# Reshaping a nanobody against the ParE toxin

The surface this nanobody covered was mostly helical, with a small contribution from a strand. It belonged to the ParE toxin of an Actinomyces type II toxin-antitoxin system. All structures and binding changes here came from a prediction model's assessment of each variant, and none was measured.

Target sequence: MRSYVVRYLPRAQQELADAGLSVLEVSGDVDSAVRTVRHIVTVINSLSTMPSRHRVYTPSRSLSREYRYVRADQHLAFYWVDDESATVTVVRIIHVRADISRHLE

Starting nanobody: EVQLVESGGGLVQAGGSLRLSCAASGSTFIRILQRWYRQAPGKQRELVASITTNGKTNYVDSVKGRFTISRDNAENTLYLQMNSLKPEDTAVYYCWDLGIGLNVEIYWGQGTQVTVSS

This is the structural model for those sequences.
């Protein structure tokens, strides 16, 4: 089974931290924030195998690249797959209630 | 694995100042939240100050206006500037880091002693 290296763009790194901070702000509970971030990371790490199994994001407007996405509870992780380099690049981590079209290019 | 090493503790007279440092070694992929805790003899460890990756700070009421938490991301170092020190600030001070390396982990430093004399 082919294994992909999973990496995050700087924006996605910040958005992952923000997901945890948002839970902490609402709940006041560090353990809840840890569980949320751990869940997102676990889902993203699963992209090391068969990363093209998840849906392609089909926008109303043209984007510069094809985005695939996967859901982790209240967040979507948008990513690119490069089969030549065996690399998955996580581009954005966006809350499901956000306007996705505003966040992708 | 991340290791946190505190420094800057010591003996100081009441009214004085100290600056604590917490250097992070090892790889931290994403840093979420950093804190200073302290533990006085015979007491439970308590939160002193926190700073988020976005720079938002919080302080326990007893240190507001006297202590300042800050961070130097280029040097991977967390600071606690402690001014107008009181004997009741005497404690072992610990840094604390919530981050992502191989896993989502909480890291503790080994602690640095701060002693404030009358």
């Amino acid at each position: 089974m082919r294994s992909y290296v999973v990496r995050y763009l700087p924006r996605a790194q910040q958005e992952l931290a923000d997901a945890g901070l948002s839970v902490l702000e609402v709940s006041g509970d560090v353990d809840s924030a840890v569980r949320t971030v751990r869940h997102i990371v676990t889902v993203i790490n699963s992209l090391s195998t068969m990363p093209s199994r998840h849906r392609v994001y089909t926008p109303s407007r043209s984007l510069s690249r094809e985005y695939r996405y996967v859901r982790a509870d209240q967040h979507l992780a948008f990513y690119w797959v490069d089969d030549e380099s065996a690399t998955v690049t996580v581009v954005r981590i966006i809350h499901v209630r956000a306007d996705i079209s505003r966040h992708l290019e | 694995e991340v290791q946190l090493v505190e420094s800057g503790g010591g003996l100081v007279q009441a009214g004085g100042s100290l600056r604590l440092s917490c250097a992070a070694s090892g790889s931290t992929f994403i840093r979420i939240l950093q804190r200073w805790y302290r533990q006085a003899p015979g007491k439970q460890r308590e939160l002193v100050a926190s700073i988020t990756t976005n720079g938002k700070t919080n302080y326990v009421d007893s240190v507001k206006g006297r202590f300042t938490i800050s961070r130097d991301n280029a040097e991977n170092t967390l600071y606690l500037q402690m001014n107008s020190l009181k004997p009741e600030d005497t404690a072992v001070y610990y840094c604390w880091d919530l981050g992502i390396g191989l896993n989502v982990e909480i890291y503790w430093g080994q602690g640095t002693q701060v002693t404030v004399s009358s």

Numbering is sequential along each chain, without an antibody scheme. Initially, the nanobody's CDR1 loop lay against target Tyr8, Gln13, Leu16, Ala17, Leu21 and Val37. CDR2 met target Ala17 and Leu21, and CDR3 met Leu16, Val30, Val37 and Arg38. Each round made replacements in the incumbent, the best nanobody so far.

## Round 1: leucine 33 to proline, leucine 98 to threonine

For predicted binding, this pair was severely detrimental. Leu33 in CDR1 had only grazed target Leu24, and Leu98 in CDR3 target Val34, yet the variant could not be placed reliably. Proline removes a backbone hydrogen-bond donor and threonine offers less hydrophobic surface, so either might have unsettled its loop.

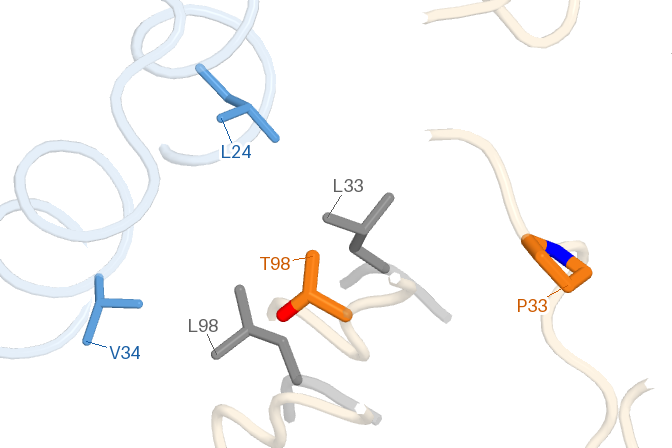
Leucine 33 to proline and leucine 98 to threonine near target Leu24 and Val34, with old side chains gray, new ones orange and target residues blue. Each close-up shows one of several predicted models, with close polar atoms joined by dashes; the text counts only contacts that most of the models share.

## Round 2: leucine 33 to glycine, leucine 98 to glutamate

By the model's reckoning, this variant was a far weaker binder than the incumbent. Again no dependable pose emerged. Glycine may have loosened CDR1, while glutamate would have brought a charge beside the target's nonpolar Val34.

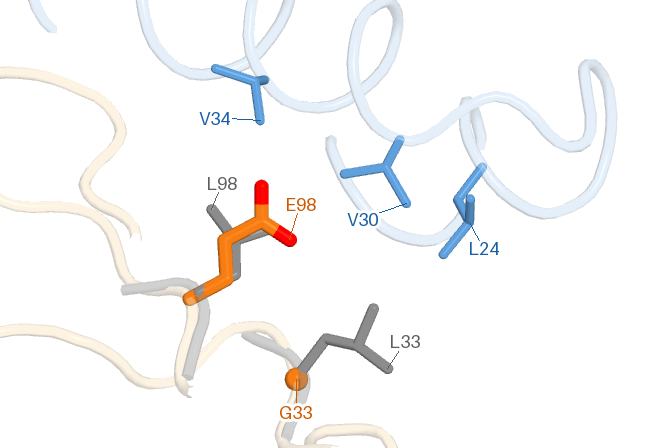
Leucine 33 to glycine and leucine 98 to glutamate, overlaid on the earlier pose near target Leu24, Val30 and Val34.

## Round 3: isoleucine 32 to leucine, valine 104 to threonine

Introducing these replacements lowered predicted binding. In CDR1, Leu32 kept target Ala17 and Leu21 but traded Val37 for Gly20. In CDR3, Val104 had rested on target Val37 and Arg38, hydrogen-bonding to the latter through the backbone. Thr104, similar in shape but polar, merely brushed target Val34 and Arg38.

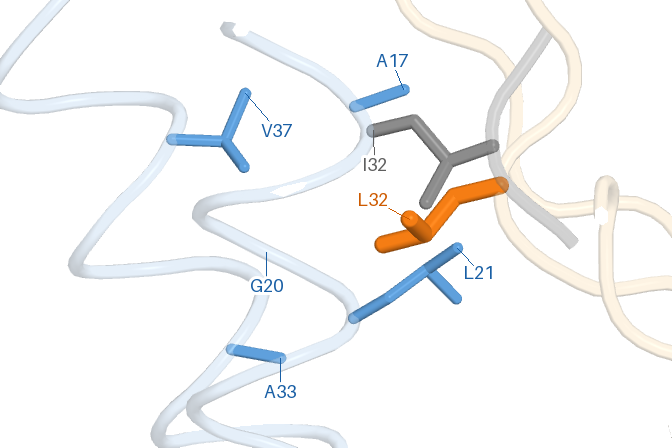
Isoleucine 32 to leucine, with target Ala17, Gly20, Leu21 and Val37.

## Round 4: arginine 31 to tyrosine, threonine 52 to isoleucine

The prediction was that these replacements greatly weakened binding. Tyr31 lost arginine's faint touch on target Ala17, while Ile52 in CDR2 kept threonine's contact with target Leu21. The nanobody's Phe29 and Ile30 left target Tyr8 and Leu16, respectively, suggesting that CDR1 had shifted.

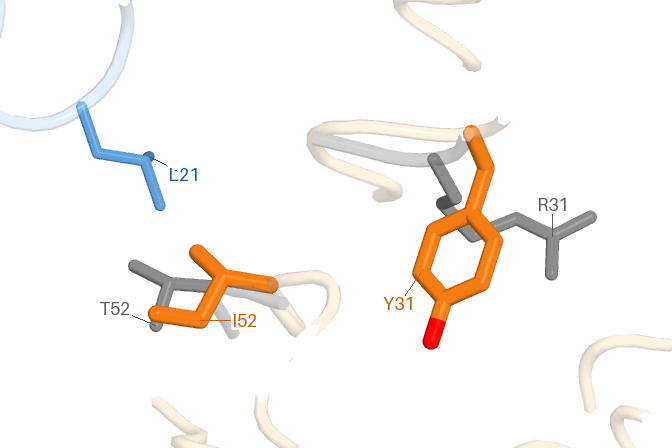
Arginine 31 to tyrosine and threonine 52 to isoleucine, with target Leu21.

## Round 5: threonine 53 to valine

Modelled binding held steady, and the incumbent stayed. Swapping a hydroxyl for a methyl in CDR2 preserved contact with target Ala17 but dropped Leu21. The hydroxyl was apparently dispensable.

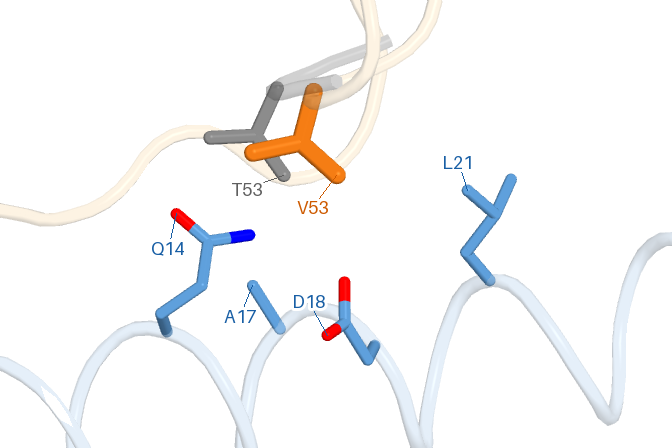
Threonine 53 to valine, with target Gln14, Ala17, Asp18 and Leu21.

## Round 6: isoleucine 32 to tyrosine, threonine 53 to serine

For predicted binding, the combination was very harmful. No trustworthy pose remained. Tyrosine may have been too bulky for the space among target Ala17, Leu21 and Val37, although serine also removed a methyl beside the first two.

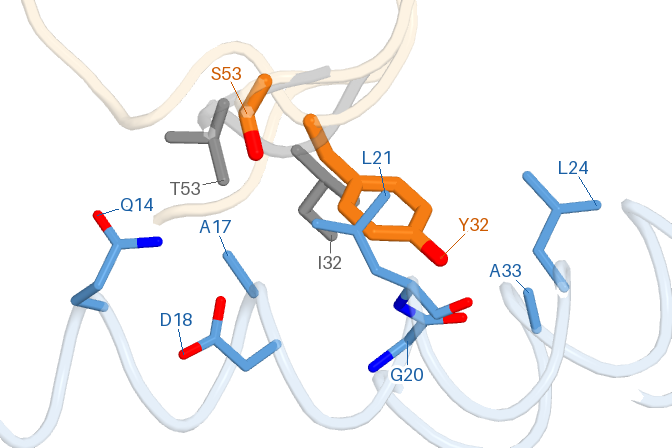
Isoleucine 32 to tyrosine and threonine 53 to serine, with target Ala17, Gly20 and Leu21.

## Round 7: isoleucine 32 to leucine

The model rated this variant about as good a binder as the incumbent, which was retained. Leu32 again exchanged target Val37 for Gly20. The nanobody's Leu33 settled against target Leu24, while its Ile30 left target Gln13 and Leu16. Since leucine alone was tolerated, round 3's decline probably involved Thr104.

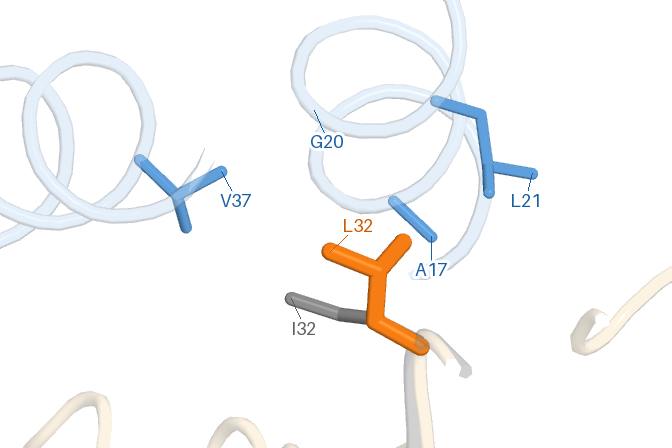
Isoleucine 32 to leucine, with target Ala17, Gly20, Leu21 and Val37.

## Round 8: valine 104 to isoleucine

Introducing isoleucine left predicted binding essentially intact, and the incumbent remained. The longer side chain added target Val34 to valine's contacts, and the backbone bond to Arg38 survived. The nanobody's Asn103 gained target Val41, but its Ile30 lost target Leu16. Extra bulk brought no evident advantage.

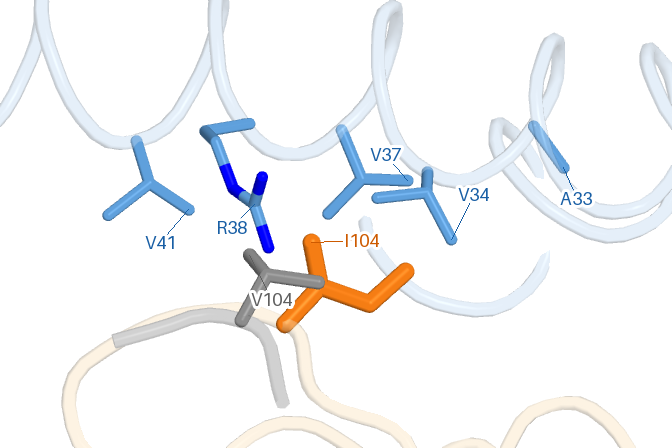
Valine 104 to isoleucine, with target Val34, Val37, Arg38 and Val41.

## Round 9: isoleucine 100 to valine

This replacement was expected to strengthen binding, and the variant became the incumbent. The shorter CDR3 side chain kept target Leu16 and moved from Val37 to Val41, while the nanobody's Leu102 gained a backbone hydrogen bond to target Asn45. Ile30 took over target Tyr8 from Phe29 but released target Leu16, and Val104 lost its bond to target Arg38. One carbon fewer may have let CDR3 sit better along the helix.

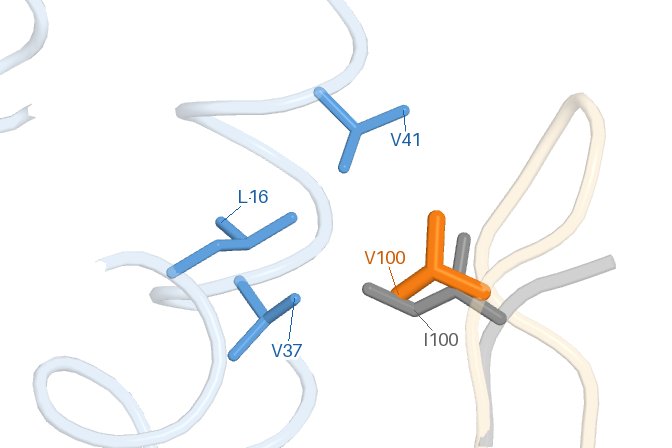
Isoleucine 100 to valine, with target Leu16, Val37 and Val41.

## Round 10: arginine 31 to glycine, leucine 98 to isoleucine

Computed binding deteriorated against the incumbent. Gly31 still skimmed target Ala17, and Ile98 kept the contact with target Val34 that leucine had by then established. Hydrogen bonds formed to target Gln14 and Arg38, and Ile106 reached target Val34, but Ile30 lost target Tyr8 and Val100 lost target Val41. These mixed changes offered no clear explanation.

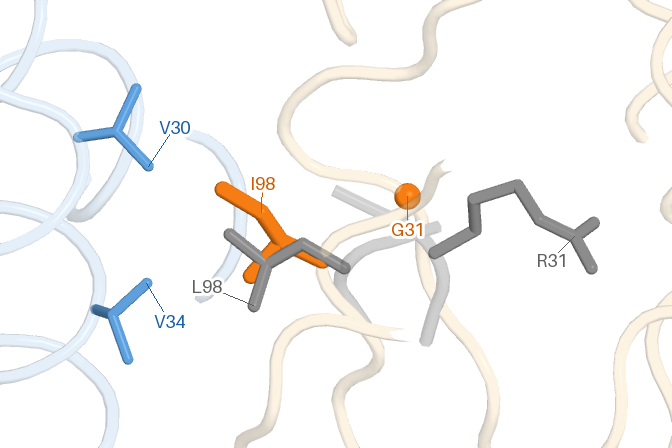
Arginine 31 to glycine and leucine 98 to isoleucine, with target Val30 and Val34.

## Round 11: isoleucine 32 to asparagine

For predicted binding, asparagine was strongly detrimental. The model could no longer position the nanobody with confidence. Asparagine is close in size to the tolerated leucine, so polarity was the likely problem: the side chains of target Ala17, Leu21 and Val37 offer an amide no hydrogen-bond partners.

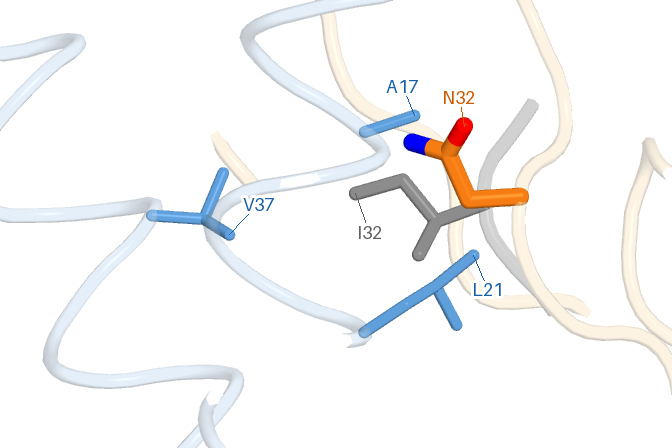
Isoleucine 32 to asparagine, overlaid on the earlier pose with target Ala17, Leu21 and Val37.

## Round 12: valine 100 to tryptophan

By the model's estimate, this was a much weaker binder than the incumbent. Tryptophan kept target Leu16 and Val41 and reached Tyr8. However, the nanobody's Ile30 lost that tyrosine, and Leu102 lost its bond to target Asn45. The large ring probably gained its contact by displacing its neighbors.

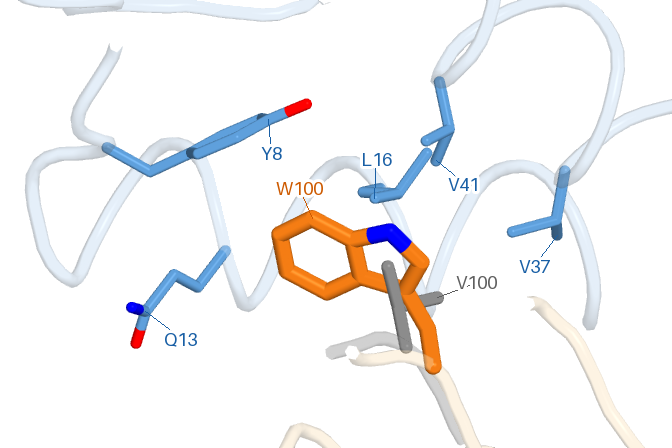
Valine 100 to tryptophan, with target Tyr8, Leu16 and Val41.

## Round 13: leucine 98 to phenylalanine, valine 104 to alanine, glutamate 105 to glycine

Introducing this trio raised predicted binding, and all three were carried forward. Phe98 spread across target Ala33, Val34 and Val37, where leucine had met only Val34. Ala104 gave up target Val41, kept Val37 and Arg38, and restored the backbone bond to Arg38. Gly105 lightly touched target Val34 and Arg38, whereas glutamate had made no lasting contact.

Elsewhere, Asn54 hydrogen-bonded to target Gln14 and Ile106 met target Val34, while Val100 left target Leu16. A broad ring with smaller neighbors plausibly suited this hydrophobic helix face, but no replacement could be credited individually.

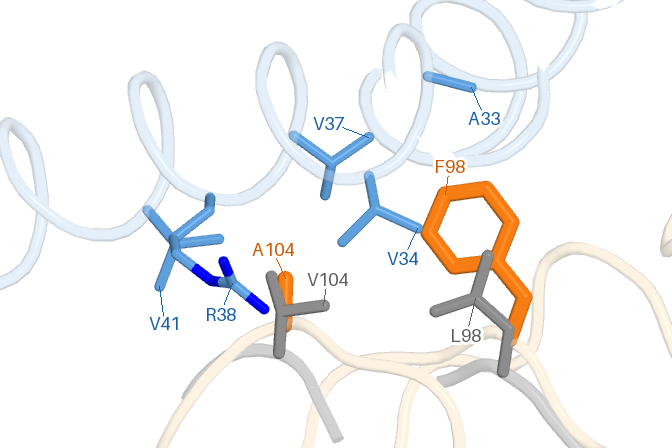
Leucine 98 to phenylalanine and valine 104 to alanine, with target Ala33, Val34, Val37 and Arg38.

## Round 14: isoleucine 30 to threonine, valine 100 to arginine, isoleucine 106 to leucine

The forecast was that these replacements sharply weakened binding. The original residues had rested on target Gln13, Val41 and Val34, respectively, and the variant had no credible pose. A long, charged arginine beside target Val41 was one plausible cause.

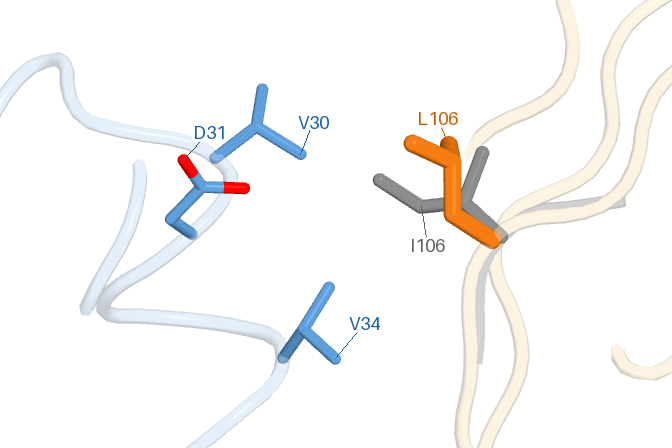
Isoleucine 106 to leucine, overlaid on the earlier pose with target Val30, Asp31 and Val34.

## Round 15: isoleucine 32 to methionine, glycine 105 to leucine, isoleucine 106 to threonine

Modelled binding fell far below the incumbent's. Met32 kept target Ala17 and Val37 but lost Leu21. Leu105 only grazed target Arg38, and Thr106 retained target Val34. Despite new contacts with target Leu24 and Val30, CDR2 lost its packing against target Ala17 and its bond to Gln14, which may have mattered more.

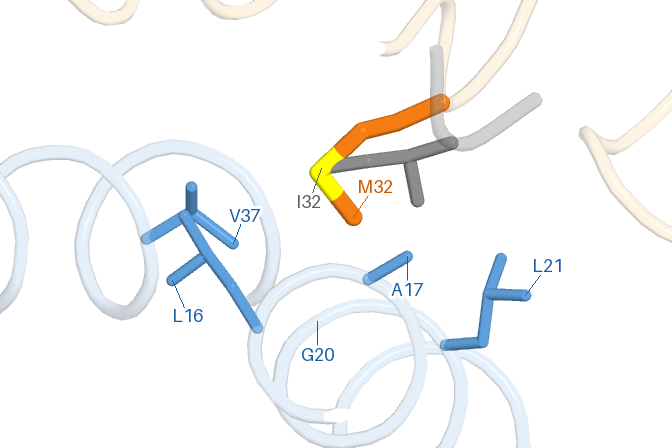
Isoleucine 32 to methionine, with target Ala17, Leu21 and Val37.

## Round 16: isoleucine 30 to alanine, isoleucine 32 to leucine, glycine 105 to leucine

For predicted binding, this set was highly unfavorable. Ala30 lost target Gln13 and scarcely reached Ala17, Leu32 held only target Ala17 and Gly20, and Leu105 brushed target Arg38. Val100 slid from target Val41 to Leu16 and Val37, and CDR2 lost the same contacts as in round 15. Reduced CDR1 packing may have let the nanobody shift.

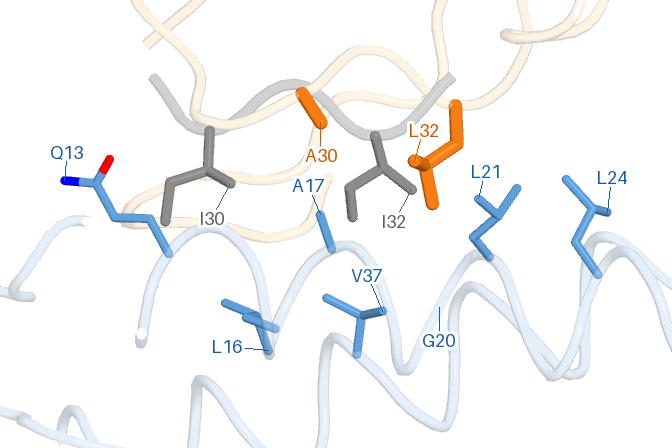
Isoleucine 30 to alanine and isoleucine 32 to leucine, with target Gln13, Ala17, Gly20 and Leu21.

## Round 17: threonine 53 to valine, glycine 105 to tyrosine

By the model's reckoning, this variant was a stronger binder, and it became the incumbent. Val53 kept target Ala17, Tyr105 made no persistent target contact, and Ile30 regained target Leu16. The contacts explained little, and valine's neutral result in round 5, on an earlier design, could not establish which replacement helped.

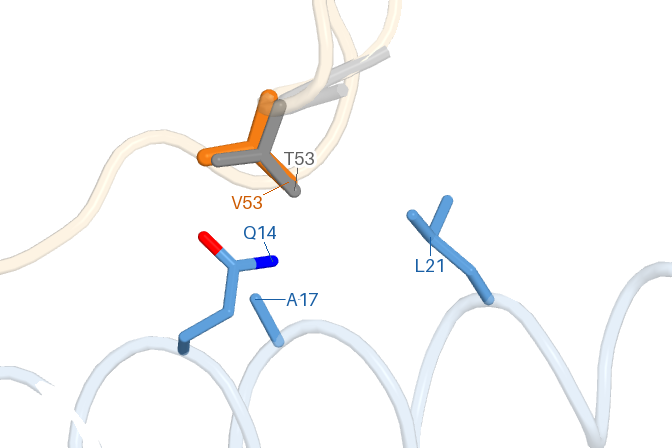
Threonine 53 to valine, with target Gln14, Ala17 and Leu21.

## Round 18: isoleucine 32 to asparagine, valine 53 to serine, threonine 57 to isoleucine

Introducing these replacements lowered predicted binding steeply. Asn32 hydrogen-bonded to the backbone of target Ala17 but lost isoleucine's hydrophobic packing. Ser53 left target Ala17 and barely reached Leu21, while position 57 made no stable contact before or after. Ile30 shifted from target Gln13 and Leu16 to Gln14 and Ala17, and Asn54 lost its bond to target Gln14. Consistent with round 11, polarity at position 32 seemed a poor trade.

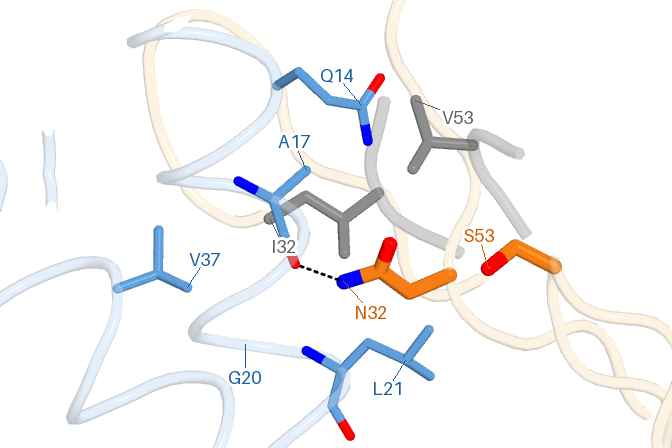
Isoleucine 32 to asparagine and valine 53 to serine, with target Ala17, Leu21 and Val37.

## What the predictions favor

The best design came from round 17, with a confidently modelled interface and far better predicted binding than the start. It carried five replacements: threonine 53 to valine, leucine 98 to phenylalanine, isoleucine 100 to valine, valine 104 to alanine and glutamate 105 to tyrosine.

Final nanobody: EVQLVESGGGLVQAGGSLRLSCAASGSTFIRILQRWYRQAPGKQRELVASITVNGKTNYVDSVKGRFTISRDNAENTLYLQMNSLKPEDTAVYYCWDFGVGLNAYIYWGQGTQVTVSS

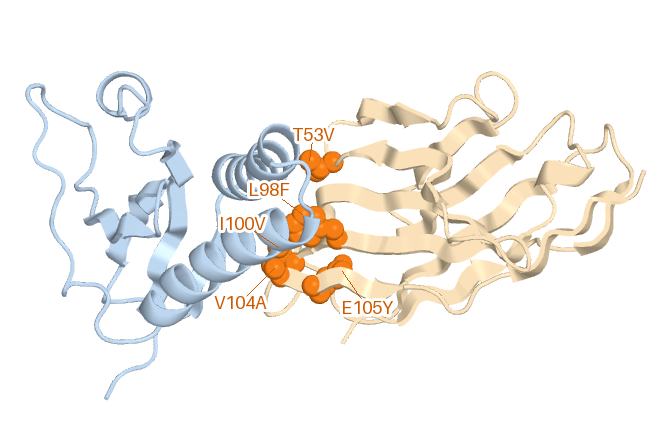
The final complex, with the target pale blue, the nanobody pale orange and side chains differing from the start as orange spheres.

The predictions favor close hydrophobic coverage of this target's helices. In CDR1, that means isoleucine, or the tolerated leucine, at position 32 beside target Ala17 and Leu21, with Phe29 and Ile30 covering target Tyr8, Gln13 and Leu16. In CDR2, threonine or valine at position 53 suits target Ala17.

In CDR3, they favor a compact valine at position 100 against target Val41. They also favor, as a combination, Phe98 across target Ala33, Val34 and Val37 with a small, nonpolar Ala104 against target Val37 and Arg38. The nanobody's Trp96 and Ile106 cover target Val30. Hydrogen bonds from Asn54, Leu102, Asn103 and Ala104 reach target Gln14, Asn45, Thr42 and Arg38, respectively, those of Leu102 and Ala104 through the backbone.

The clearest things to avoid are a polar amide at position 32 and a bulky ring at position 100. Polar residues at 98 or 104, arginine at 100, smaller residues at 30 and proline or glycine at 33 also warrant caution, although each fared poorly only alongside other replacements.